# Reading a Two-Helix Binder Against a SpoIIAA-like Protein

The target is a SpoIIAA-like protein from Alphaproteobacteria, and the sequence shown may be one domain of it. The binder is a 63-residue miniprotein whose contacts come from two helices, called helix 1 and helix 2 here.

Target sequence: MFTETLKDHDDVIGIVCEGKLTEDDMERMHALLHERLALVDKPGLVVDLTGFDGYEDLSALREDMQMDTAHRNDFSRIAVVGDRKWMEWGTSLANALARSEMQWFDAGEAEAAKEWARHR

Starting design: SKEELEKELEEAKKDMMETMEIINKIEEEMDEDDEELEEILKEIFFKKYKKLLITYYQYLKNQ

In silico complex, binder last:
Amino acid sequence: MFTETLKDHDDVIGIVCEGKLTEDDMERMHALLHERLALVDKPGLVVDLTGFDGYEDLSALREDMQMDTAHRNDFSRIAVVGDRKWMEWGTSLANALARSEMQWFDAGEAEAAKEWARHR
Amino acid sequence: SKEELEKELEEAKKDMMETMEIINKIEEEMDEDDEELEEILKEIFFKKYKKLLITYYQYLKNQ
């Protein structure tokens, strides 16, 4: 399941992932991002993975990979918030490979993550 | 071939998901100060993730 946060902002998009993400969750998330990207050029993105427990199946993972590839240049900054070491490792590798700037934030630093993602 | 790349991609996705689940379970039980175990898990994670990305881009190139 995912939840949109920061709905009152137009320069940053917030999402919180909880439990295992399904293919439906990823499709709805992709539709949300596509809708918001049609309204604002290169917004920031905050992804909170603190409650994230992986993907329900391979279809969910495939949809996430398609979304990530389609939109890898569409954000100014991507802040990743979480509390697991493998999440930080993944952020570090993605930052080395991405054309968007990505940064890891520990759980409890969500406000800093939001402000960092909004600034250019 | 396209069929071989698609099969390799499915296997790489499954392998990545299994690896994340195993690492997550190990991290729940491991000592946070066990730097040797952490480095081993990190190496495994990076190896699997890089393989997934390489296979995915090869698949896209043949679409």
């Amino acid at each position: 399941m995912f939840t949109e946060t920061l709905k009152d902002h137009d320069d940053v998009i917030g999402i919180v992932c909880e439990g295992k993400l399904t293919e439906d969750d990823m499709e709805r998330m992709h539709a949300l991002l596509h809708e918001r990207l049609a309204l604002v050029d290169k917004p920031g993105l905050v992804v909170d993975l603190t409650g994230f427990d992986g993907y329900e199946d391979l279809s969910a993972l495939r949809e996430d990979m398609q979304m990530d590839t389609a939109h890898r240049n569409d954000f100014s900054r991507i802040a990743v918030v979480g509390d697991r070491k493998w999440m930080e490792w993944g952020t570090s590798l993605a930052n080395a490979l991405a054309r968007s700037e990505m940064q890891w934030f520990d759980a409890g630093e969500a406000e800093a993550a939001k402000e960092w993602a909004r600034h250019r | 071939s396209k069929e071989e790349l698609e099969k390799e991609l499915e296997e790489a996705k499954k392998d990545m998901m299994e690896t994340m689940e195993i690492i997550n379970k190990i991290e729940e039980e491991m000592d946070e100060d066990d730097e040797e175990l952490e480095e081993i898990l990190k190496e495994i994670f990076f190896k699997k993730y890089k393989k997934l990305l390489i296979t995915y881009y090869q698949y896209l190139k043949n679409q």

The starting design is rich in Glu and Lys, and it has no confidently predicted position on the target. That leaves no trustworthy interface to describe, only a sequence to vary. Every structure and every outcome below is computed by a prediction model; none has been measured in an assay. Each design changes two residues of the parent sequence, which is the best design so far.

## Along helix 1

The first design carries Glu10 to Pro and Glu27 to Arg, both in helix 1. The double variant is predicted to bind less strongly than the starting design. Neither the old side chains nor the new ones have a reliable place against the target, so contacts cannot explain the drop. Proline often disturbs helices, which may matter here. The starting design remains the parent sequence.

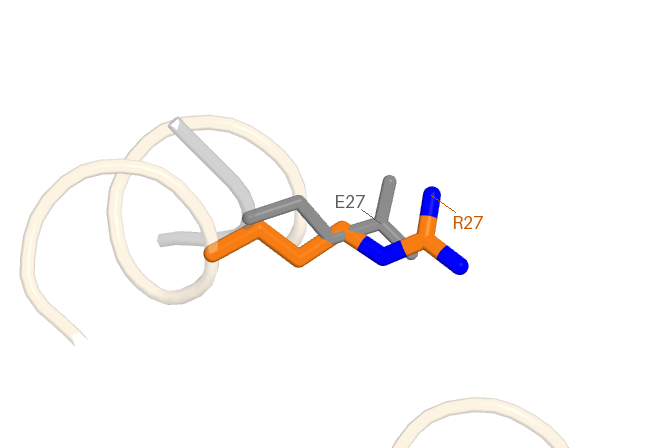
Glu27 to Arg, with the old side chain gray and the new one orange; target residues are blue in these close-ups, but none is near enough to be drawn here. Only one of the repeated predictions is pictured each time, with dashes for its possible hydrogen bonds; the text counts only contacts that most of the models share.

The next design combines Leu9 to Phe with Asn24 to Asp, again in helix 1. As long as both are included, the binder is predicted to outbind the parent sequence by a wide margin. The model now places the binder with confidence. Phe9 lies against the target's Arg62 and Met65, while Asp24 forms a salt bridge with the target's Arg84 and a hydrogen bond with its Trp86. An acid facing an arginine is a natural match, though the pair cannot show which replacement matters more. Both are carried forward.

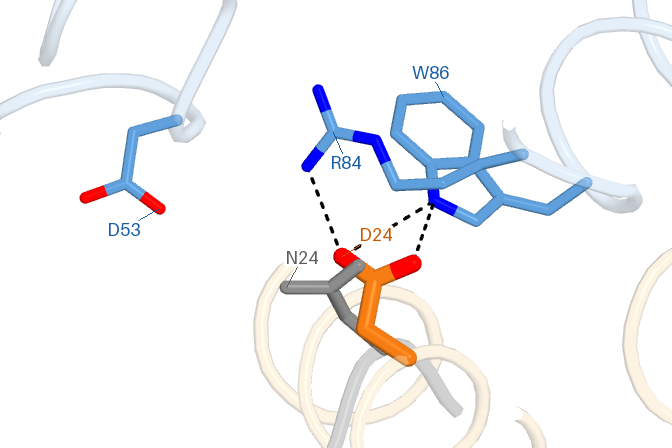
Asn24 to Asp, near the target's Asp53, Arg84 and Trp86.

## Helix 2 over Met65, and both helices near Lys85 and Trp89

Here Leu52 to Phe is paired with Tyr56 to Thr, both in helix 2. The likely effect, as modelled, is that binding gets much weaker. In the parent sequence, Leu52 and Tyr56 both cover the target's Met65; in the variant, the confident placement disappears. Threonine offers less nonpolar surface than tyrosine, which may contribute, but the two changes are not separated. The parent sequence stands.

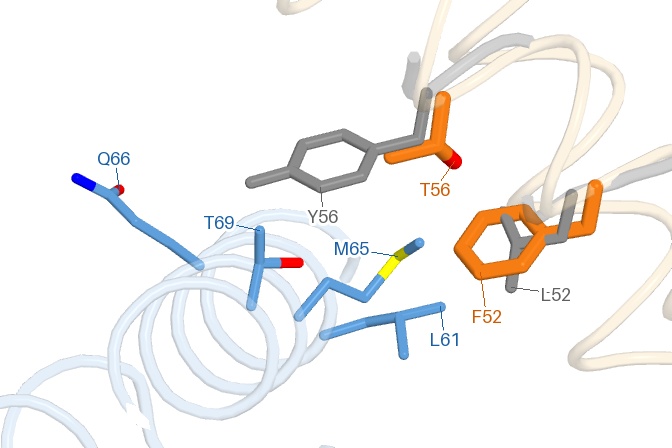
Leu52 to Phe and Tyr56 to Thr, laid onto the earlier pose, with the target's Leu61, Met65, Gln66 and Thr69.

Leu52 to Phe returns in the next design, this time with Glu27 to Pro in helix 1. This variant is predicted to bind much less strongly. Glu27 had rested against the target's Lys85, an attractive pairing of opposite charges, and Leu52 against Met65. Neither contact survives with any confidence. Proline removes the negative charge and may also disturb the helix. The parent sequence is kept.

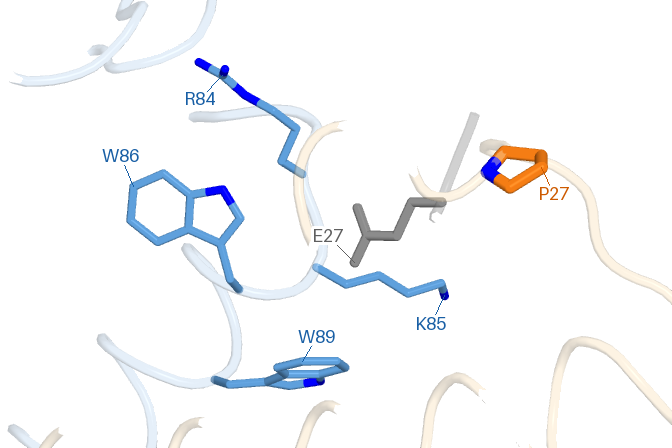
Glu27 to Pro, laid onto the earlier pose, with the target's Arg84, Lys85, Trp86 and Trp89.

Another design puts Phe9 back to Leu and changes Leu41, in helix 2, to Gln. As long as this pair is included, the binder is expected to underperform the parent sequence badly. Phe9 loses its place on the target's Arg62 and Met65, and Leu41 its place on Trp89, as the model no longer settles on a position. Polar glutamine is probably a poorer partner for tryptophan's broad ring than leucine is, but the blame cannot be divided. Neither replacement is adopted.

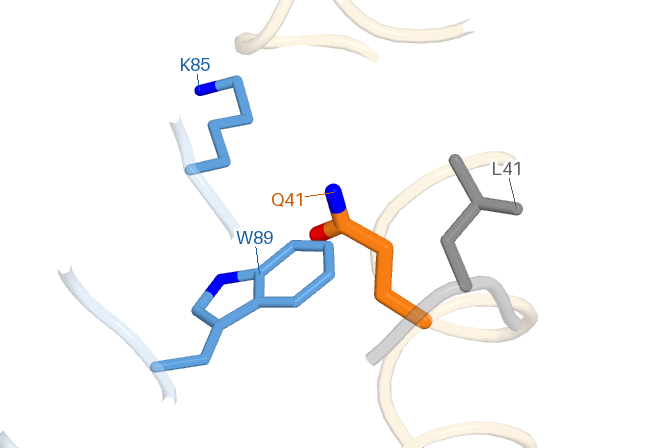
Leu41 to Gln, laid onto the earlier pose, with the target's Lys85 and Trp89.

## Met17, Tyr49 and their neighbors

Met17 sits in the middle of helix 1 and Tyr49 in helix 2; this design changes them to Ile and Leu. The likely effect, as modelled, is that binding gets weaker. Met17 had nestled among the target's Tyr55, Asp57, Leu58 and Leu61, whereas Ile17 finds no lasting contact. Leu49 only grazes the target's Leu93, which Tyr49 had covered. Isoleucine's shorter, branched side chain may reach less well than methionine's. The parent sequence is unchanged.

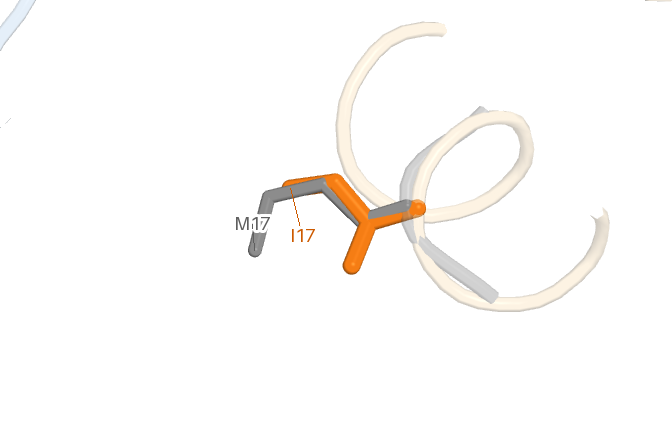
Met17 to Ile, with no target residue near enough to be drawn.

Tyr49 to Leu appears again, now beside Glu21 to Leu in helix 1. This variant is predicted to bind less strongly. Glu21 had only a marginal contact with the target's Lys20, and Leu21 has none that lasts. Leu49 again just skims Leu93. Elsewhere, Phe9 drops its contacts with the target's Arg62 and Met65, and Lys14 its contact with Leu58. The smaller, non-aromatic residue at 49 is a plausible contributor, not a proven cause. This pair is left behind too.

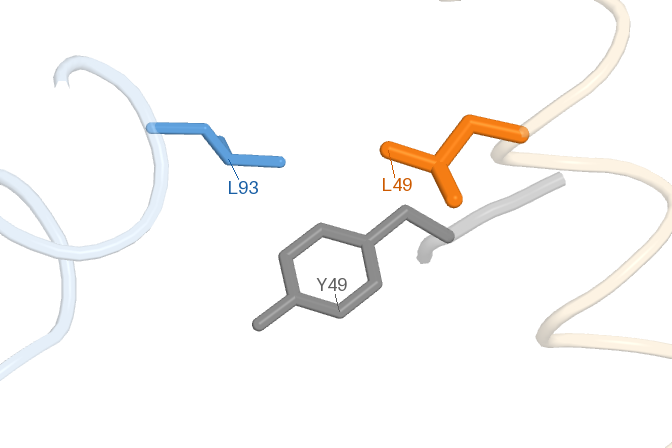
Tyr49 to Leu, near the target's Leu93.

The next design gives two positions a tyrosine: Glu27 to Tyr and Leu52 to Tyr. As long as both are included, the binder is expected to underperform the parent sequence. Tyr27 does well on paper, keeping the target's Lys85 and adding Trp89. Tyr52, however, gives up Met65 for a faint touch on Leu61. Glu6 and Glu10 gain salt bridges with the target's Arg62, but Phe9, Lys14 and Met17 each lose a contact. Tyrosine's bulk may fit badly at 52. The parent sequence holds.

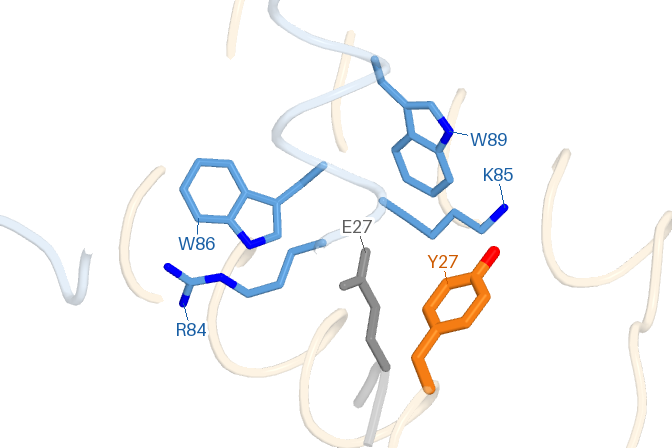
Glu27 to Tyr, near the target's Arg84, Lys85, Trp86 and Trp89.

## The face of helix 2 that meets the tryptophans

Two helix 2 residues change next, Glu38 to Lys and Phe45 to Thr. The likely effect, as modelled, is that binding gets much weaker. Glu38 had made a salt bridge with the target's Lys85 and leaned on Trp89; Phe45 had covered Trp86, Trp89 and Gly90. The model can no longer place the binder reliably. Lysine would set like charge against Lys85, and threonine offers no aromatic ring, so either change could plausibly hurt. Neither is carried forward.

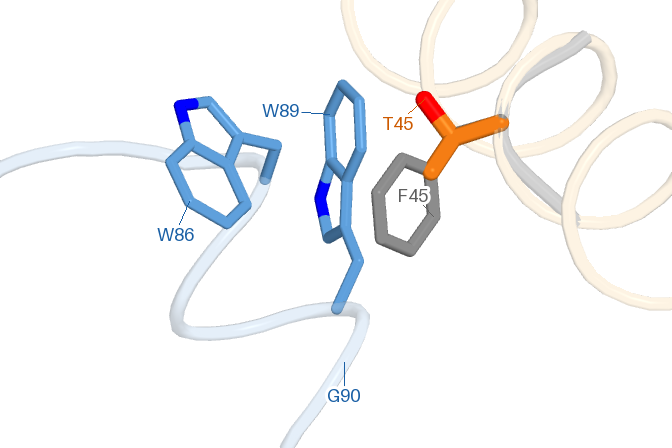
Phe45 to Thr, laid onto the earlier pose, with the target's Trp86, Trp89 and Gly90.

The following design joins Lys13 to Met, in helix 1, with Phe46 to Leu, in helix 2. This variant is predicted to bind more strongly. Met13 keeps the target's Leu61 and exchanges Leu58 for Arg62, while Leu46 holds the same two residues as Phe46 did, Trp89 and Leu93. Glu10 gains a salt bridge with Arg62. An uncharged methionine plausibly suits Leu61 better than lysine, but the gain belongs to the pair. Both replacements enter the parent sequence.

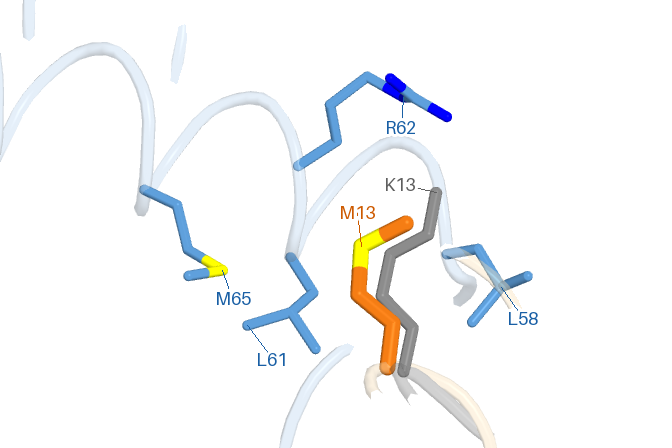
Lys13 to Met, near the target's Leu58, Leu61, Arg62 and Met65.

## Met17 and Tyr49 in the new parent

Met17 to Gln now comes with Leu41 to Gly. As long as both are included, the binder is expected to underperform the parent sequence by a wide margin. The Gln17 side chain hydrogen-bonds to the backbone of the target's Tyr55, but Met17's nonpolar contacts are gone. Gly41, with no side chain to offer, hardly meets the target's Trp89. A few contacts appear elsewhere in helix 1, evidently without making up the loss. The parent sequence stays.

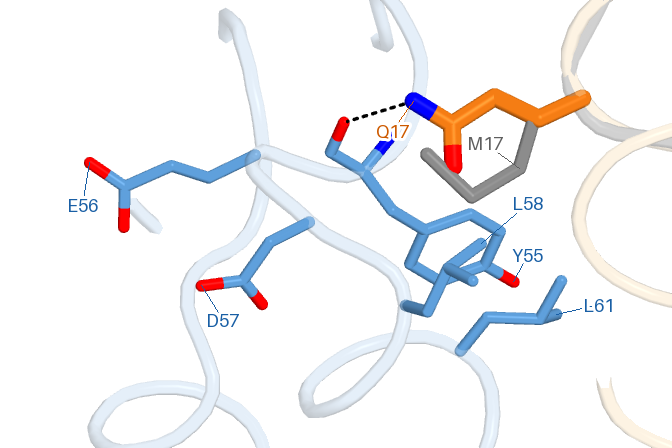
Met17 to Gln, near the target's Tyr55, Glu56, Asp57, Leu58 and Leu61.

Helix 2 then takes Leu46 to Asn and Tyr49 to Phe. The likely effect, as modelled, is that binding gets neither stronger nor weaker. Asn46 keeps the target's Leu93 but releases Trp89, while Phe49 retains both of Tyr49's partners, Gly90 and Leu93. Evidently the ring at 49 can hold these contacts without its hydroxyl. The parent sequence is retained.

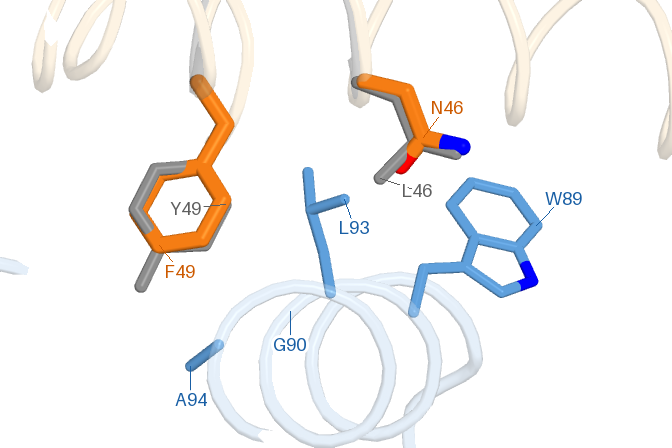
Leu46 to Asn and Tyr49 to Phe, near the target's Trp89, Gly90, Leu93 and Ala94.

Glu10 to Asp and Tyr49 to Leu make up the next design. This variant is predicted to bind about as strongly as the parent sequence. Asp10 preserves the salt bridge with the target's Arg62, as its matching charge would suggest. Leu49 stays on Leu93 but leaves Gly90. Neither replacement is taken up.

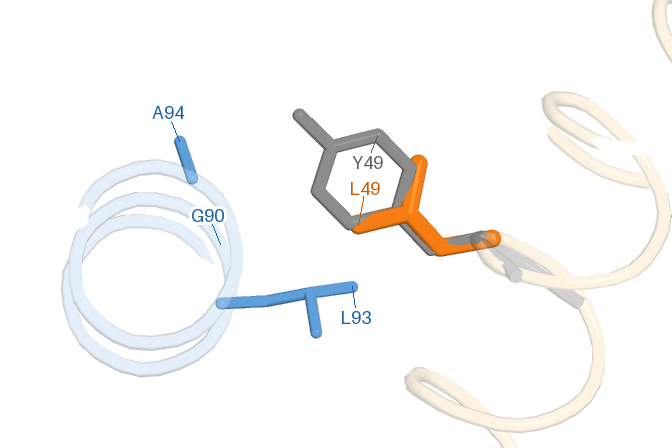
Tyr49 to Leu, near the target's Gly90, Leu93 and Ala94.

## The end of helix 2, and Met17 beside Asp57

Near the end of helix 2, Leu53 becomes Pro and Tyr56 becomes Phe. As long as both are included, the binder is expected to underperform the parent sequence badly. The contacts hardly account for this: Phe56 keeps the target's Met65 and Gln66, and Leu53 had only light contacts, of which Pro53 loses the one with Leu97. Proline's tendency to disrupt helices is a reasonable suspicion. The parent sequence is kept.

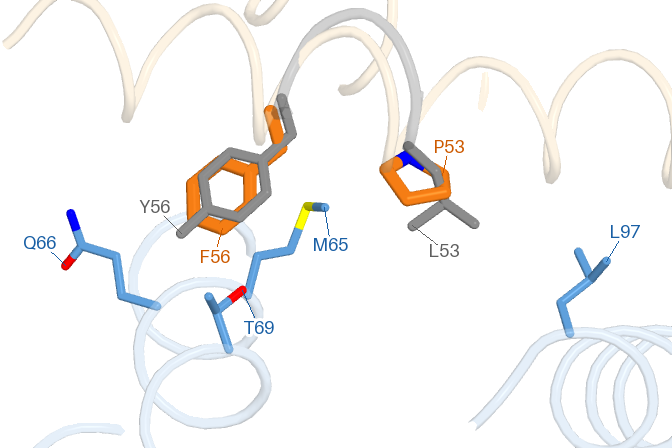
Leu53 to Pro and Tyr56 to Phe, near the target's Met65, Gln66, Thr69 and Leu97.

Glu6 to Ser and Met17 to Arg, both in helix 1, come next. The likely effect, as modelled, is that binding stays about the same. Ser6 gives up a glancing contact with the target's Arg62. Arg17 loses the target's Tyr55 and Leu61 as packing partners, but its side chain hydrogen-bonds to the backbone of Tyr55 and Glu56 and rests on Asp57 and Leu58. Its positive charge near Asp57 may help offset the loss. The parent sequence does not change.

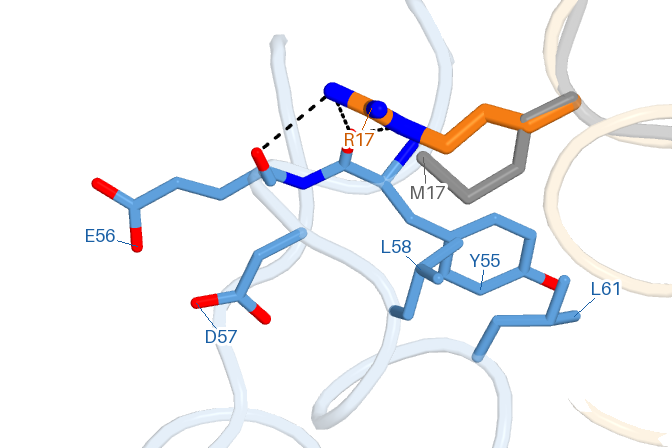
Met17 to Arg, near the target's Tyr55, Glu56, Asp57, Leu58 and Leu61.

## Polar and aromatic choices across the two helices

This design pairs Ile23 to Thr, in helix 1, with Tyr49 to Phe, in helix 2. The variant is predicted to bind more strongly. Thr23 still touches the target's Trp86, and Phe49 still covers Gly90 and Leu93, so the direct contacts do not explain the gain. Nearby, Met20 reaches the target's Phe52 and Glu27 reaches its Arg84, though Asp24 now also sits close to the like-charged Asp53. Both replacements join the parent sequence.

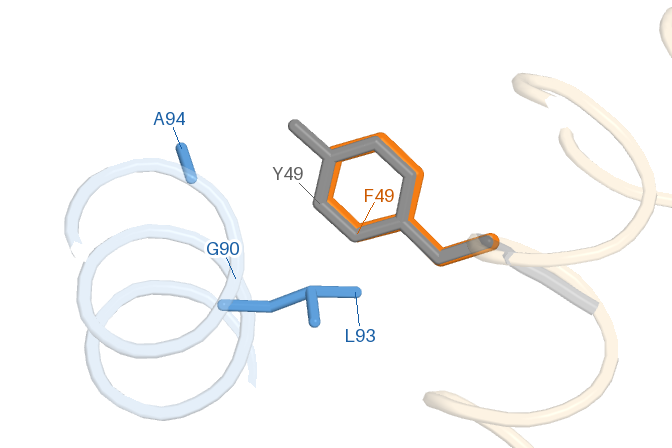
Tyr49 to Phe, near the target's Gly90, Leu93 and Ala94.

Helix 1 next receives Met16 to Phe and Glu27 to Gln. As long as both are included, the binder is expected to track the parent sequence closely. Phe16 adds only a light touch on the target's Leu61. Gln27 loses the target's Arg84 and the hydrogen bonds to the backbone of Lys85 and Trp86, leaving weak contacts. Losing the negative charge could explain the looser hold, but not why the overall prediction barely moves. The parent sequence remains.

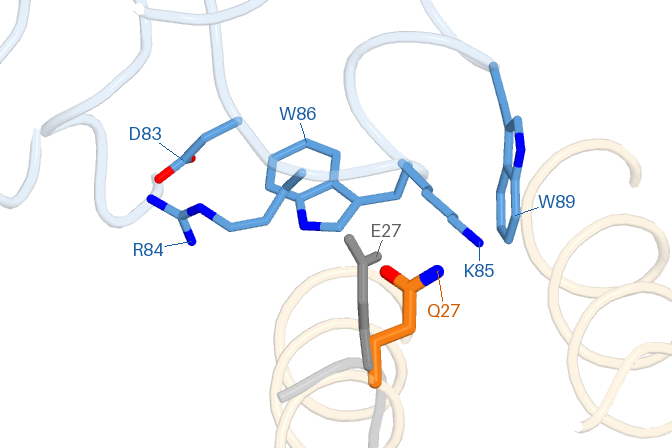
Glu27 to Gln, near the target's Asp83, Arg84, Lys85, Trp86 and Trp89.

The next design changes Met17 to His and Phe45 to Glu. The likely effect, as modelled, is that binding gets much weaker. Met17 had touched Tyr55, Asp57, Leu58 and Leu61 on the target, and Phe45 had covered Trp86 and Trp89; with both replaced, the predicted placement is no longer reliable. A charged glutamate is a plausible misfit against two tryptophans, though His17 could share the blame. Neither is adopted.

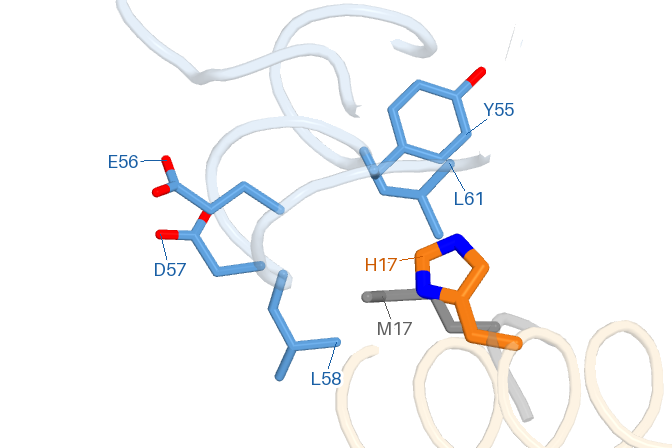
Met17 to His, laid onto the earlier pose, with the target's Tyr55, Glu56, Asp57, Leu58 and Leu61.

## The best design

The best design overall is the one that added Ile23 to Thr and Tyr49 to Phe, on top of Leu9 to Phe, Asn24 to Asp, Lys13 to Met and Phe46 to Leu. It is predicted to bind far more strongly than the starting design, through a confidently modelled interface.

Final design: SKEELEKEFEEAMKDMMETMEITDKIEEEMDEDDEELEEILKEIFLKKFKKLLITYYQYLKNQ

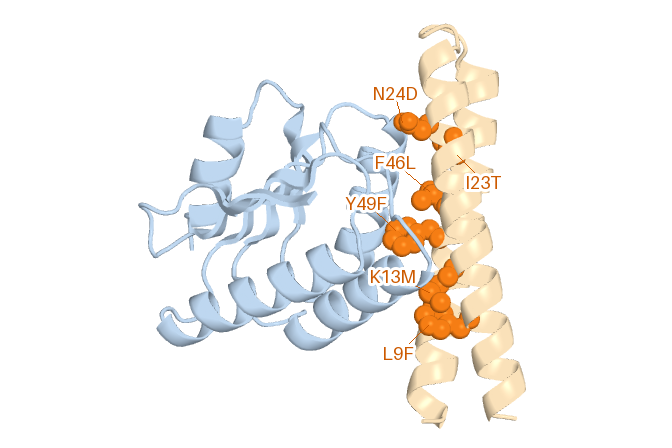
The whole final complex, with the target pale blue, the binder pale orange and the side chains that differ from the start shown as orange spheres.

## What this target wants from a binder

The predictions favor a nonpolar helix 2 face against the target's Trp86, Trp89, Gly90 and Leu93. Leu41 and Phe45 look most demanding: every design that replaces either is predicted to be far worse, though always alongside another change. Position 46 accepts leucine and perhaps asparagine. At 49, an aromatic residue looks safest, since leucine gives mixed results.

Around the target's Met65, the predictions favor Phe9, Leu52 and an aromatic residue at 56. Phenylalanine and tyrosine at 52 both appear in weaker predicted designs. Met13 suits the neighboring Leu61 and Arg62 of the target, and an acid at 10 can pair with that arginine. Met17 serves the patch from the target's Tyr55 to Leu61; arginine may be tolerated there, while isoleucine, glutamine and histidine all occur in losing pairs.

Near the target's Arg84 and Lys85, the predictions favor acids: Asp24, Glu27 and Glu38. Glutamine at 27 may be acceptable, but lysine at 38 risks repulsion. Proline in either helix is best avoided, as every design containing one is predicted to do worse. Because the replacements always came in pairs, these are preferences to test, not settled rules.